# Side-chain replacements in an antibody Fv against a Clostridium YbgA family protein

The site on this Clostridium YbgA family protein posed a mixed chemical problem. Its helices and loops presented lysines beside tyrosines, histidines and glutamates, so a binder had to accommodate charges, aromatic rings and hydrogen-bonding groups at close quarters.

Target sequence: MTIKEDRKNIDILWSKYKYVVMERSYKEYKEISKNIGLNNYTYKEFNEKLNKVIKEAPMKSQVINTVHHIWGYFKKVATEEEKTCLFEMIKEFEENRKDLTEIKKLLKEYAIKYESKYLLHSYYFDYN

Starting Fv: VH: QITLKESGPTLVKPTQTLTLTCTVSGFSLEDEHVHWIRQPPGKALEWLGVIVFKIGKDYNAAFMSRLTITKDNSKNQVVLTMNNMDPVDTATYYCARDGDGNGTLSYWGQGTLVTVSS VL: DIQMTQSPSSLSASVGDRVTITCKASQDIYDELAWYQQKPGKAPKLLIYDAEIQHTGVPDRFSGSGYGTDFTFTISSLQPEDIATYFCQQSYDGVDTFGQGTKLEIK

Co-folded model of the target and the binder:
């Protein structure tokens, strides 16, 4: 594949995986985003980098940061009750009283309710 | 190519209602957020509100009582309506699209200056 | 509303100089801060998002850093075409707020 063809395929795949990467390593999320913007990857190089990162388990601080980014899609339209519900779950997760699966279920419910096609096409909800 | 363009009157009298139209292309209004922002001459940008998804809306509380944002997906248009205009509302008005998941305004219209005077 | 305090309000520098502008949030906004360039008579242009990530097509001399409440925008080597006003923006809560701007001039 050419660099232009690779870039199109990289953009498609990155849109699906970027939050899976972010909850594992914010450092890798930033580095990969920058290199895509600079056209520094072939598709093969990108895919190898991506696969290495997504094999790692989510990290607690990274998970919380990623949940804040996902919440950003809803913060201007969500009800106060929806906000309170999520932020109480984040606190419970910090205190080891809730699992990431429970948070992602709630966030997926919000993505469905508010019809966020971008989020619903993401693999974020498919990984734990 | 993603574009946004503001259109409407450039001169409005005090107490009148301003109506501005943002015409978009290169994306679907069903999928993306469109914001309205204004900038009084020589002053900071002020966020006015956003229309999200099908019917979601949010407004800056300072303008909430006199501001309405609507959209027509078939015309690719977002409409700002602001009642009871005052000379302090003189500003350049922009529409802008939220970037894909960044929470930031990556695409802006060129803006339209609206002057409110007698 | 989250207040964004930007400094300095104006700045004069020579071509080739390193320029630094700061933005302080009234509460923790994590990394949800963007930097914009606005040239006279034109709409703002996004330069930096998520505090540190360059938007596509933005020259390498523009960079950002910070987390929490204190954020910095840097031009590593000022160019004549960088004459503009620069704004920070928080996008953490439901009401976006902007810094007052820094007007950058060339000596």
């Amino acid at each position: 594949m050419t660099i232009k063809e690779d870039r199109k395929n990289i953009d498609i795949l990155w849109s699906k995986y970027k939050y899976v990467v972010m909850e594992r390593s914010y450092k890798e999320y930033k580095e990969i985003s920058k290199n895509i913007g600079l056209n520094n990857y072939t598709y093969k190089e990108f895919n190898e980098k991506l696969n290495k990162v997504i094999k790692e388990a989510p990290m607690k601080s990274q998970v919380i940061n990623t949940v804040h980014h996902i919440w950003g899609y809803f913060k201007k339209v969500a009800t106060e009750e929806e906000k309170t519900c999520l932020f109480e779950m984040i606190k419970e997760f910090e205190e080891n009283r809730k699992d990431l699966t429970e948070i992602k279920k709630l966030l997926k419910e919000y993505a469905i309710k508010y019809e966020s096609k971008y989020l619903l096409h993401s693999y974020y909800f498919d990984y734990n | 190519q993603i574009t946004l363009k503001e259109s409407g009157p450039t001169l409005v009298k005090p107490t009148q209602t301003l109506t501005l139209t943002c015409t978009v292309s290169g994306f679907s209004l069903e999928d993306e957020h469109v914001h309205w922002i204004r900038q009084p001459p020589g002053k900071a940008l002020e966020w006015l509100g956003v229309i999200v998804f099908k019917i979601g809306k949010d407004y800056n509380a300072a303008f909430m009582s006199r501001l309405t944002i609507t959209k027509d997906n078939s015309k690719n248009q977002v409409v700002l309506t602001m009642n009871n205009m005052d000379p302090v509302d003189t500003a350049t008005y922009y529409c802008a699209r939220d970037g894909d998941g960044n929470g930031t305004l990556s695409y802006w219209g060129q803006g339209t200056l609206v002057t409110v005077s007698s | 509303d989250i207040q964004m305090t930007q400094s300095p309000s104006s700045l004069s520098a020579s071509v080739g100089d390193r320029v630094t502008i700061t933005c302080k949030a009234s509460q923790d906004i994590y990394d949800e801060l963007a930097w914009y360039q606005q040239k006279p008579g034109k709409a703002p242009k996004l330069l930096i998002y998520d505090a540190e990530i360059q938007h596509t097509g933005v020259p390498d001399r523009f960079s950002g850093s910070g987390y929490g409440t204190d954020f910095t925008f840097t031009i590593s080597s000022l160019q004549p075409e960088d004459i503009a006003t620069y704004f920070c923006q928080q996008s953490y809560d439901g009401v976006d707020t902007f810094g007052q701007g820094t007007k950058l001039e060339i000596k």

Residues were numbered sequentially along each chain, without an antibody numbering scheme. All structures and binding effects were computed and would need confirming by experiment. Each variant was made from the working design, the best up to that point, and compared with it.

## Heavy-chain H33L and V52L

Leucines replaced heavy-chain H33 in CDR-H1 and V52 in CDR-H2. The original contacts were unknown because the starting Fv could not be placed reliably on the target. On assessment, the variant was predicted to underperform the working design. Its placement was also uncertain, leaving no structural explanation.

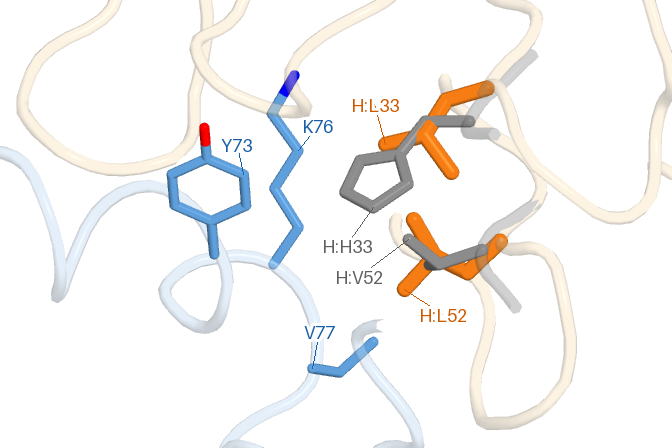
Heavy-chain H33L and V52L with target Y73, K76 and V77, showing old side chains in gray, new ones in orange and target residues in blue. Each close-up shows one of several predicted models, with close polar atoms joined by dashes; the text goes by what most predictions agree on, which may be fewer bonds.

## Light-chain Y92A and D96R

In CDR-L3, whose contacts were likewise undefined, light-chain Y92A removed a ring and D96R reversed a charge. Carrying both, the Fv was predicted to bind worse than the working design. No dependable binding geometry emerged to show why.

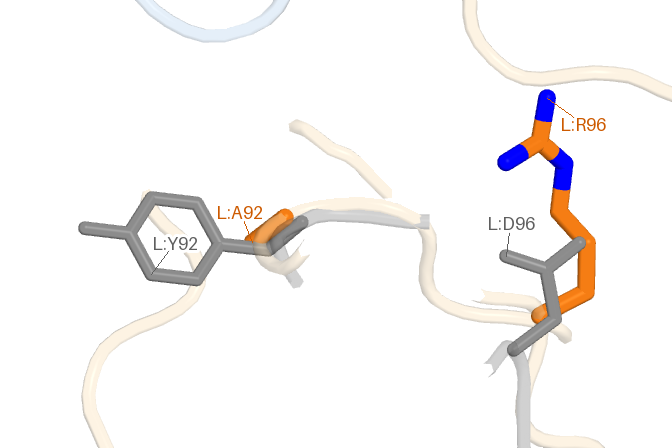
Light-chain Y92A and D96R, with the old binder overlaid on the new pose and no target residue within drawing range.

## Light-chain D96Y

Light-chain D96, still without a known partner, became an aromatic tyrosine. With D96Y, the Fv likely ranked below the working design in predicted binding. The complex remained unresolved, and the aspartate was retained.

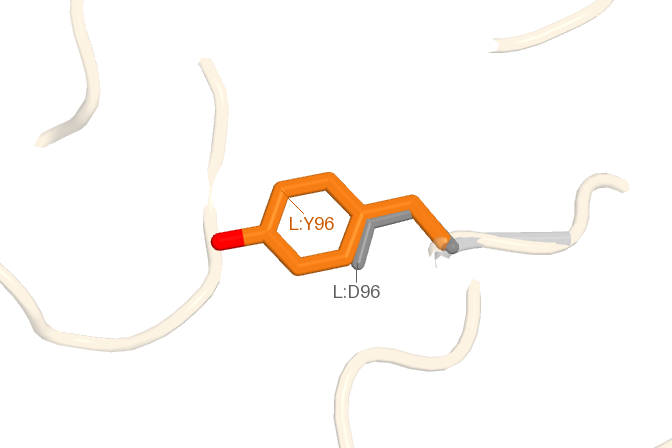
Light-chain D96Y, with the old binder overlaid on the new pose and no target residue within drawing range.

## Heavy-chain K54N and light-chain G94E

Heavy-chain K54N removed a positive charge from CDR-H2, and light-chain G94E added a negative one to CDR-L3. Neither original residue had assignable contacts. Given both replacements, the variant was expected to surpass the working design in binding, and it took that role.

Light-chain E94 formed a salt bridge with target K83 and a backbone hydrogen bond to target K76, while heavy-chain N54 only grazed target E115. Both charge changes plausibly suited the lysine-rich surface, although their contributions were not separated.

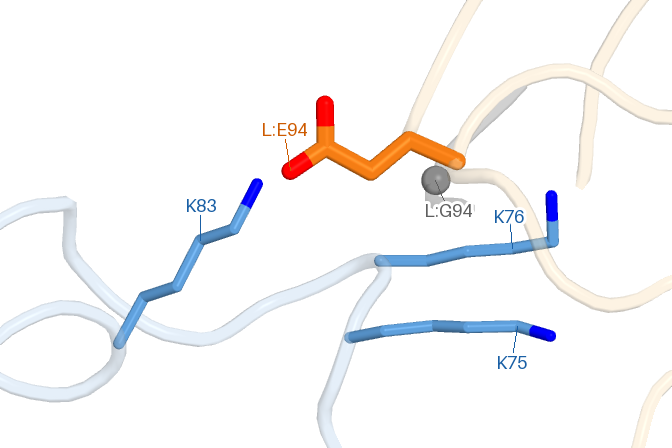
Light-chain G94E with target K75, K76 and K83.

## Heavy-chain D100N and light-chain Y30F

Heavy-chain D100 in CDR-H3, salt-bridged to target K18, became asparagine. Light-chain Y30 in CDR-L1, which lay against target H68 and hydrogen-bonded to it, became phenylalanine. When assessed, the variant was predicted to perform like the working design and was not adopted.

Heavy-chain N100 exchanged the salt bridge for a backbone hydrogen bond to target Y73, and light-chain F30 kept only the packing. The lost interactions appeared either dispensable or compensated.

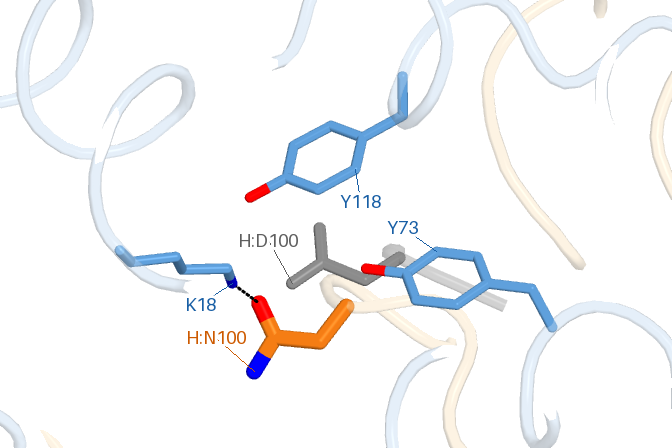
Heavy-chain D100N with target K18, Y73 and Y118.

## Heavy-chain D100N and light-chain E32F

Heavy-chain D100N and light-chain E32F replaced acids that paired with target K18 and K75, respectively. Carrying both, the Fv was predicted to bind better than the working design, and both were kept.

Heavy-chain N100 again made its backbone bond to target Y73, while light-chain F32 in CDR-L1 settled against target H68 and H69. An aromatic face against these histidines may have been worth more than an exposed salt bridge, although E32F was never tested alone.

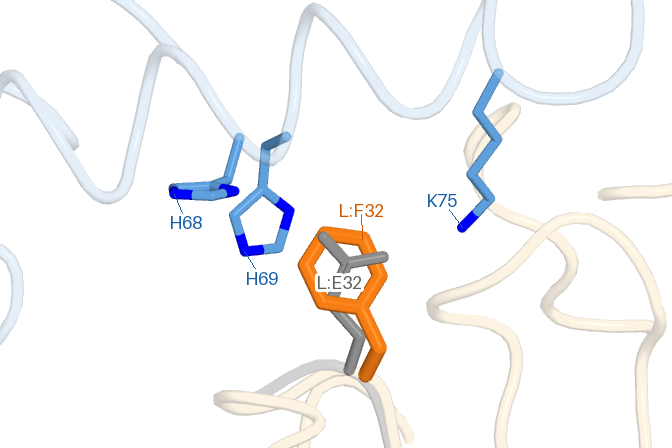
Light-chain E32F with target H68, H69 and K75.

## Heavy-chain V52L and D58A

In CDR-H2, heavy-chain V52L enlarged a side chain resting on target V77, and D58A shortened one resting on target K76. With both, the Fv likely ranked alongside the working design in predicted binding, and neither was retained. Each new residue kept its predecessor's partner, consistent with either small or offsetting effects.

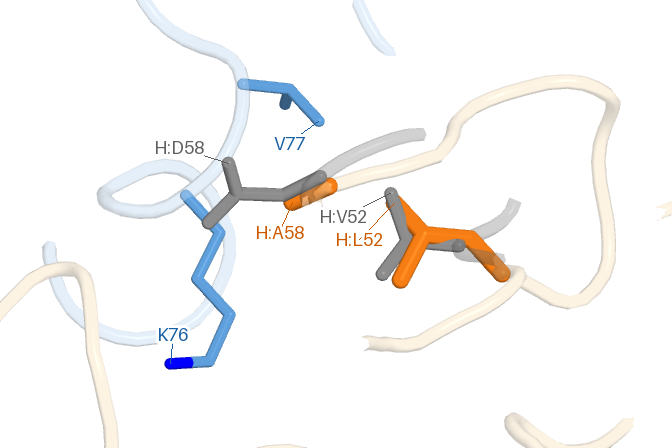
Heavy-chain V52L and D58A with target K76 and V77.

## Heavy-chain F53H and light-chain D31N

Heavy-chain F53 in CDR-H2, packed against target Y114 and S116, became histidine. Light-chain D31 in CDR-L1, hydrogen-bonded to target Y26 and H69 and packed against the former, became asparagine. Given this pair, the variant was expected to fall short of the working design in binding.

Heavy-chain H53 bonded to the target Y114 backbone and contacted target E115. Light-chain N31 kept both hydrogen bonds but shifted its packing to target H69, and light-chain T56 lost its bond to the target G37 backbone. Either replacement could have been responsible.

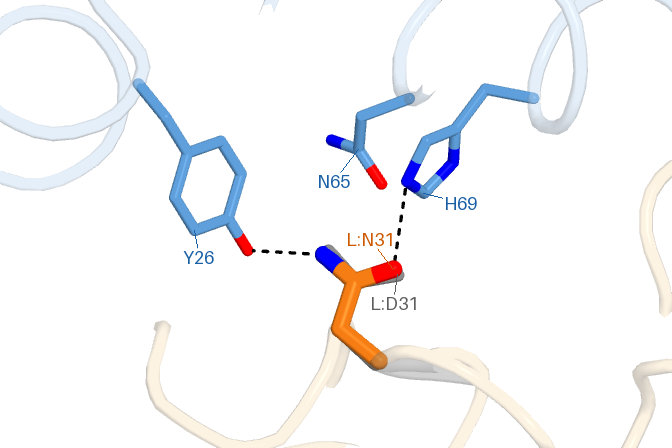
Light-chain D31N with target Y26, N65 and H69.

## Light-chain D31N

Light-chain D31N alone neutralized the side chain facing target Y26 and H69 while nearly preserving its shape. Carrying it, the Fv was predicted to bind far worse than the working design.

The hydrogen bonds and packing persisted, so the contacts did not explain the drop. The charge itself may have mattered, since a carboxylate generally accepts stronger hydrogen bonds than an amide.

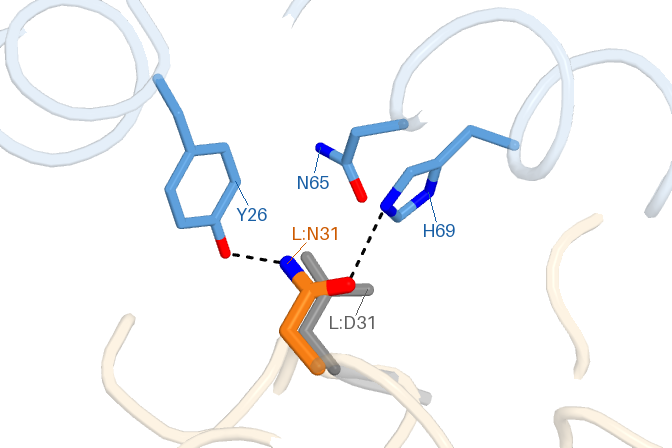
Light-chain D31N beside target Y26, N65 and H69.

## Light-chain F32Y, Y92D and D96W

Light-chain F32Y added a hydroxyl to the ring lying on target H68 and H69. Y92D replaced a residue with a backbone bond to target K75, and D96W replaced an acid paired with target K76. With all three, the Fv likely ranked far below the working design in predicted binding.

It could no longer be positioned reliably. Crowding or loss of the salt bridge may have contributed, but no single cause could be assigned.

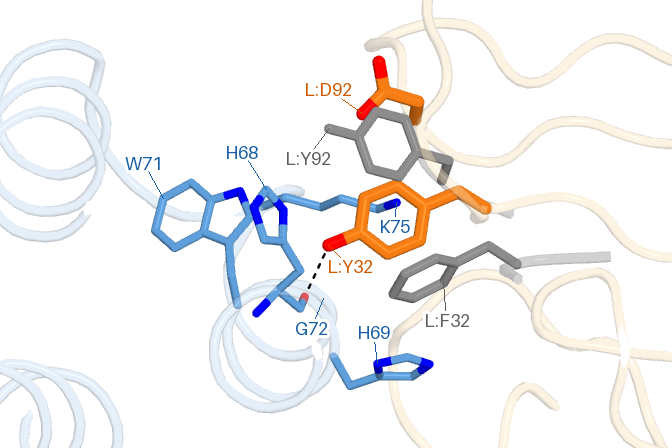
Light-chain F32Y and Y92D with target H68, H69, W71, G72 and K75.

## Heavy-chain K57M and G101K

Heavy-chain K57 in CDR-H2, which brushed target K76 and V77, became methionine. Heavy-chain G101 in CDR-H3, in marginal contact with target G72 and Y73, became lysine. Given both, the variant was expected to equal the working design in binding and was set aside.

Heavy-chain M57 found no lasting partner. Heavy-chain K101 lay against target Y73, but neighbouring N100 lost its backbone bond to that tyrosine, possibly cancelling the gain.

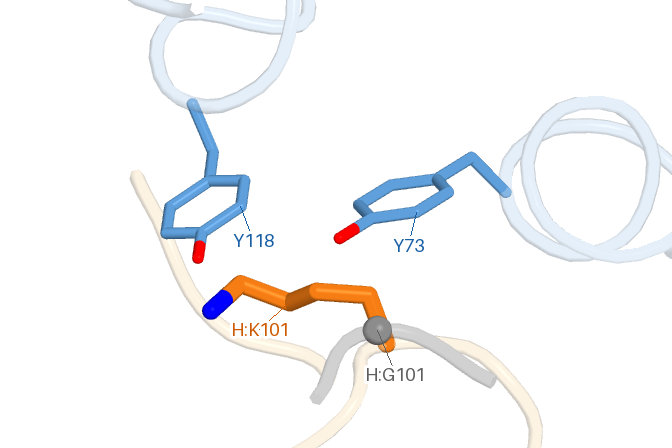
Heavy-chain G101K with target Y73 and Y118.

## Heavy-chain G103N and light-chain D31N

Heavy-chain G103N added a side chain at a CDR-H3 position without persistent contacts, while light-chain D31N altered the partner of target Y26 and H69. On assessment, the variant was predicted to underperform the working design.

Heavy-chain N103 only skimmed target G72 and K75, and light-chain N31 kept just the bond to target Y26. Light-chain D50, E52 and I53 lost contacts with target Y29, K30 and S33, respectively. Its result in isolation made D31N the likelier cause.

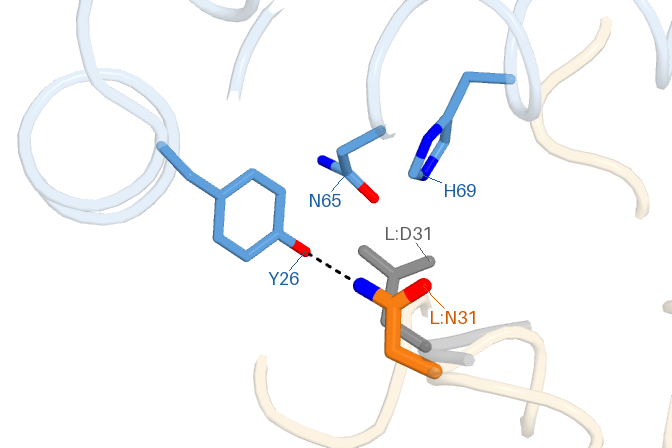
Light-chain D31N shown with target Y26, N65 and H69.

## Heavy-chain F53H and G103N with light-chain Y30F

Heavy-chain F53H changed the ring against target Y114 and S116, heavy-chain G103N replaced the unengaged glycine, and light-chain Y30F trimmed a ring that now only packed against target H68. Carrying all three, the Fv was predicted to bind better than the working design and succeeded it.

Heavy-chain H53 contacted target E115 and hydrogen-bonded to the target Y114 backbone, which a phenyl ring cannot do. Heavy-chain N103 lightly touched target G72 and K75, and light-chain F30 stayed on target H68. Heavy-chain I55 gained packing against target V77 and E115, and light-chain D93 gained a backbone bond to target K75. No replacement was isolated, but D31N may earlier have masked a benefit from either heavy-chain change.

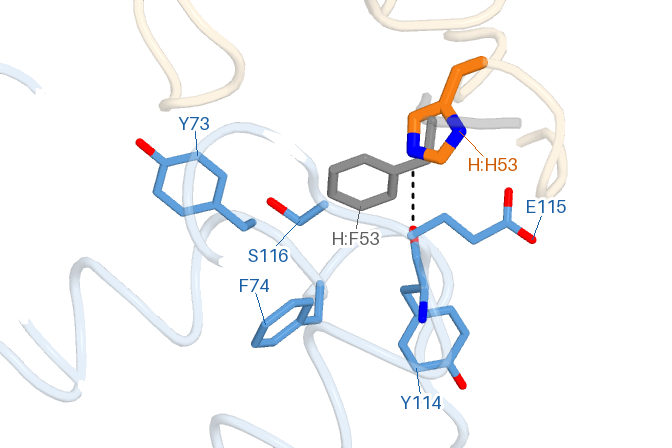
Heavy-chain F53H with target Y73, F74, Y114, E115 and S116.

## Heavy-chain H53F and N102R with light-chain F30L

Heavy-chain H53F reverted the residue bonded to target Y114, and heavy-chain N102R added charge where CDR-H3 met target Y73. Light-chain F30L removed the ring against target H68. With these, the Fv likely ranked far below the working design in predicted binding.

Heavy-chain F53 packed without the hydrogen bond, and light-chain L30 still touched target H68. Heavy-chain R102 kept its packing and bonded to target H69, but approached the positive charge of target K18. Heavy-chain I55 released target V77, and light-chain D93 lost its backbone bond. Repulsion and lost bonds were both plausible causes.

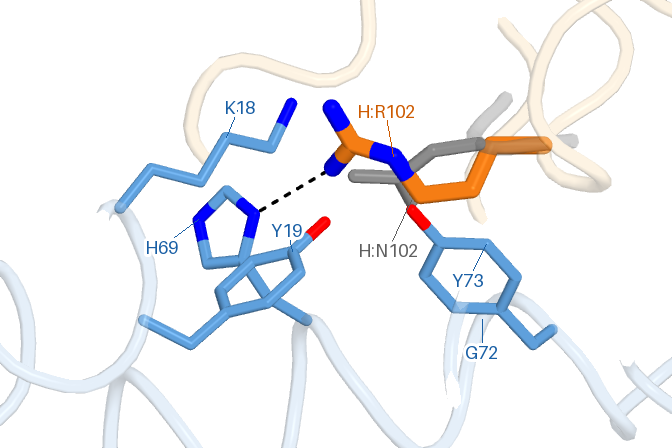
Heavy-chain N102R with target K18, Y19, H69, G72 and Y73.

## Heavy-chain D58A

Heavy-chain D58, which lay against target K76 without forming a salt bridge, became alanine. Given D58A alone, the variant was expected to surpass the working design in binding, and it was carried forward.

The alanine preserved the packing, and heavy-chain N103 gained a bond to the target G72 backbone. However, heavy-chain I55 lost contact with target V77, and heavy-chain N100 and light-chain D93 lost their backbone bonds to the target. Alanine may have avoided the cost of partly burying a carboxylate. Its earlier neutral result could have reflected the accompanying V52L or the different background.

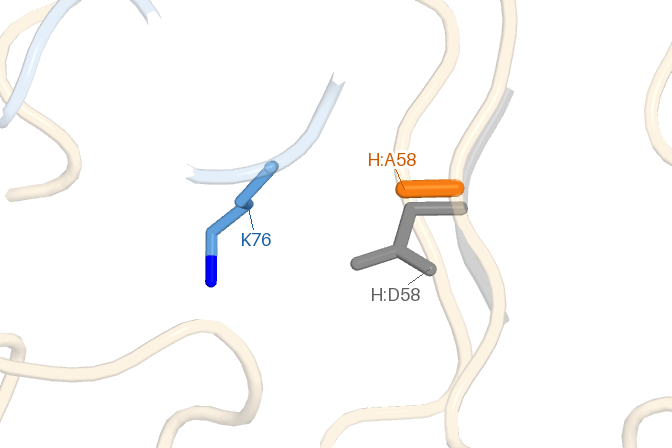
Heavy-chain D58A with target K76.

## Light-chain F30Y, D31N and E94D

Light-chain F30Y restored a hydroxyl beside target N65 and H68, and D31N neutralized the acid bonded to target Y26, N65 and H69. Light-chain E94D shortened the acid paired with target K83. When assessed, the variant was predicted to underperform the working design.

Light-chain Y30 gained a bond to target H68, but light-chain N31 lost the one to target N65. Light-chain D94 kept its backbone bond and avoided the like charge of target E80, yet lost the salt bridge, probably through insufficient reach. The losses apparently outweighed the gains.

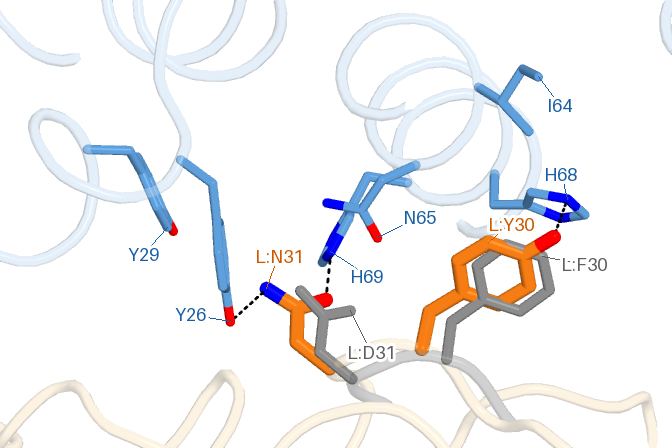
Light-chain D31N and F30Y with target Y26, Y29, I64, N65, H68 and H69.

## Heavy-chain N102E and light-chain F32H

Heavy-chain N102, by then only grazing target Y73, became glutamate. Light-chain F32, spanning target H68 and H69, became histidine. Carrying both, the Fv was predicted to bind worse than the working design.

Heavy-chain E102 bonded to target Y19 and H69 and lay against target Y73. Light-chain H32 reached only target H69, and light-chain F30 lost contact with target N65. Reduced aromatic packing or burial of the new charge may have cost more than the added bonds supplied.

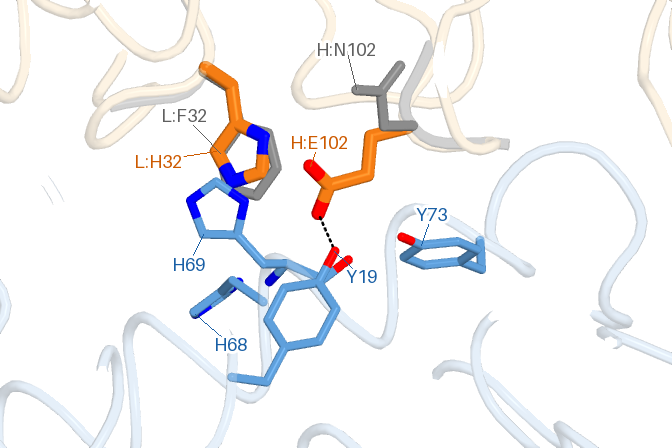
Light-chain F32H and heavy-chain N102E with target Y19, H68, H69 and Y73.

## The resulting design and the target's preferences

The best design combined heavy-chain F53H, K54N, D58A, D100N and G103N with light-chain Y30F, E32F and G94E. It was predicted to bind far better than the starting Fv, with a confidently modelled interface.

Final Fv: VH: QITLKESGPTLVKPTQTLTLTCTVSGFSLEDEHVHWIRQPPGKALEWLGVIVHNIGKAYNAAFMSRLTITKDNSKNQVVLTMNNMDPVDTATYYCARDGNGNNTLSYWGQGTLVTVSS VL: DIQMTQSPSSLSASVGDRVTITCKASQDIFDFLAWYQQKPGKAPKLLIYDAEIQHTGVPDRFSGSGYGTDFTFTISSLQPEDIATYFCQQSYDEVDTFGQGTKLEIK

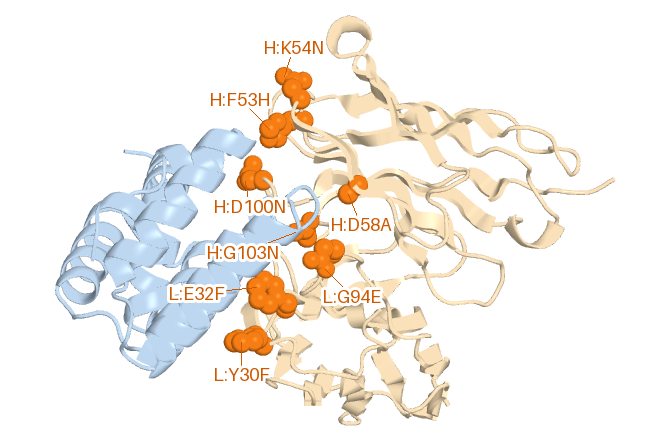
The final complex, with the target in pale blue, the binder in pale orange and side chains that differ from the start as orange spheres.

The predictions favored an acid flanked by aromatic rings in CDR-L1. Light-chain D31 bonded to target Y26, N65 and H69, while light-chain F30 and F32 covered target H68 and H69. They also favored acids able to reach lysines: light-chain E94, D96 and E52 paired with target K83, K76 and K30, respectively, and heavy-chain D31 with target K117.

Acids were not preferred everywhere. Nonpolar heavy-chain W47, V50, V52 and A58 packed around target K76 and V77. Polar heavy-chain H53 and N103 bonded to the target backbone at Y114 and G72, and neutral heavy-chain N100 rested on target Y118.

The clearest change to avoid was light-chain D31N, and every variant that replaced light-chain D96 also fared worse in prediction. Evidence from combined replacements argued more tentatively against shortening light-chain E94, making light-chain F32 more polar, removing the ring of light-chain F30 or Y92, or placing either charge at heavy-chain position 102.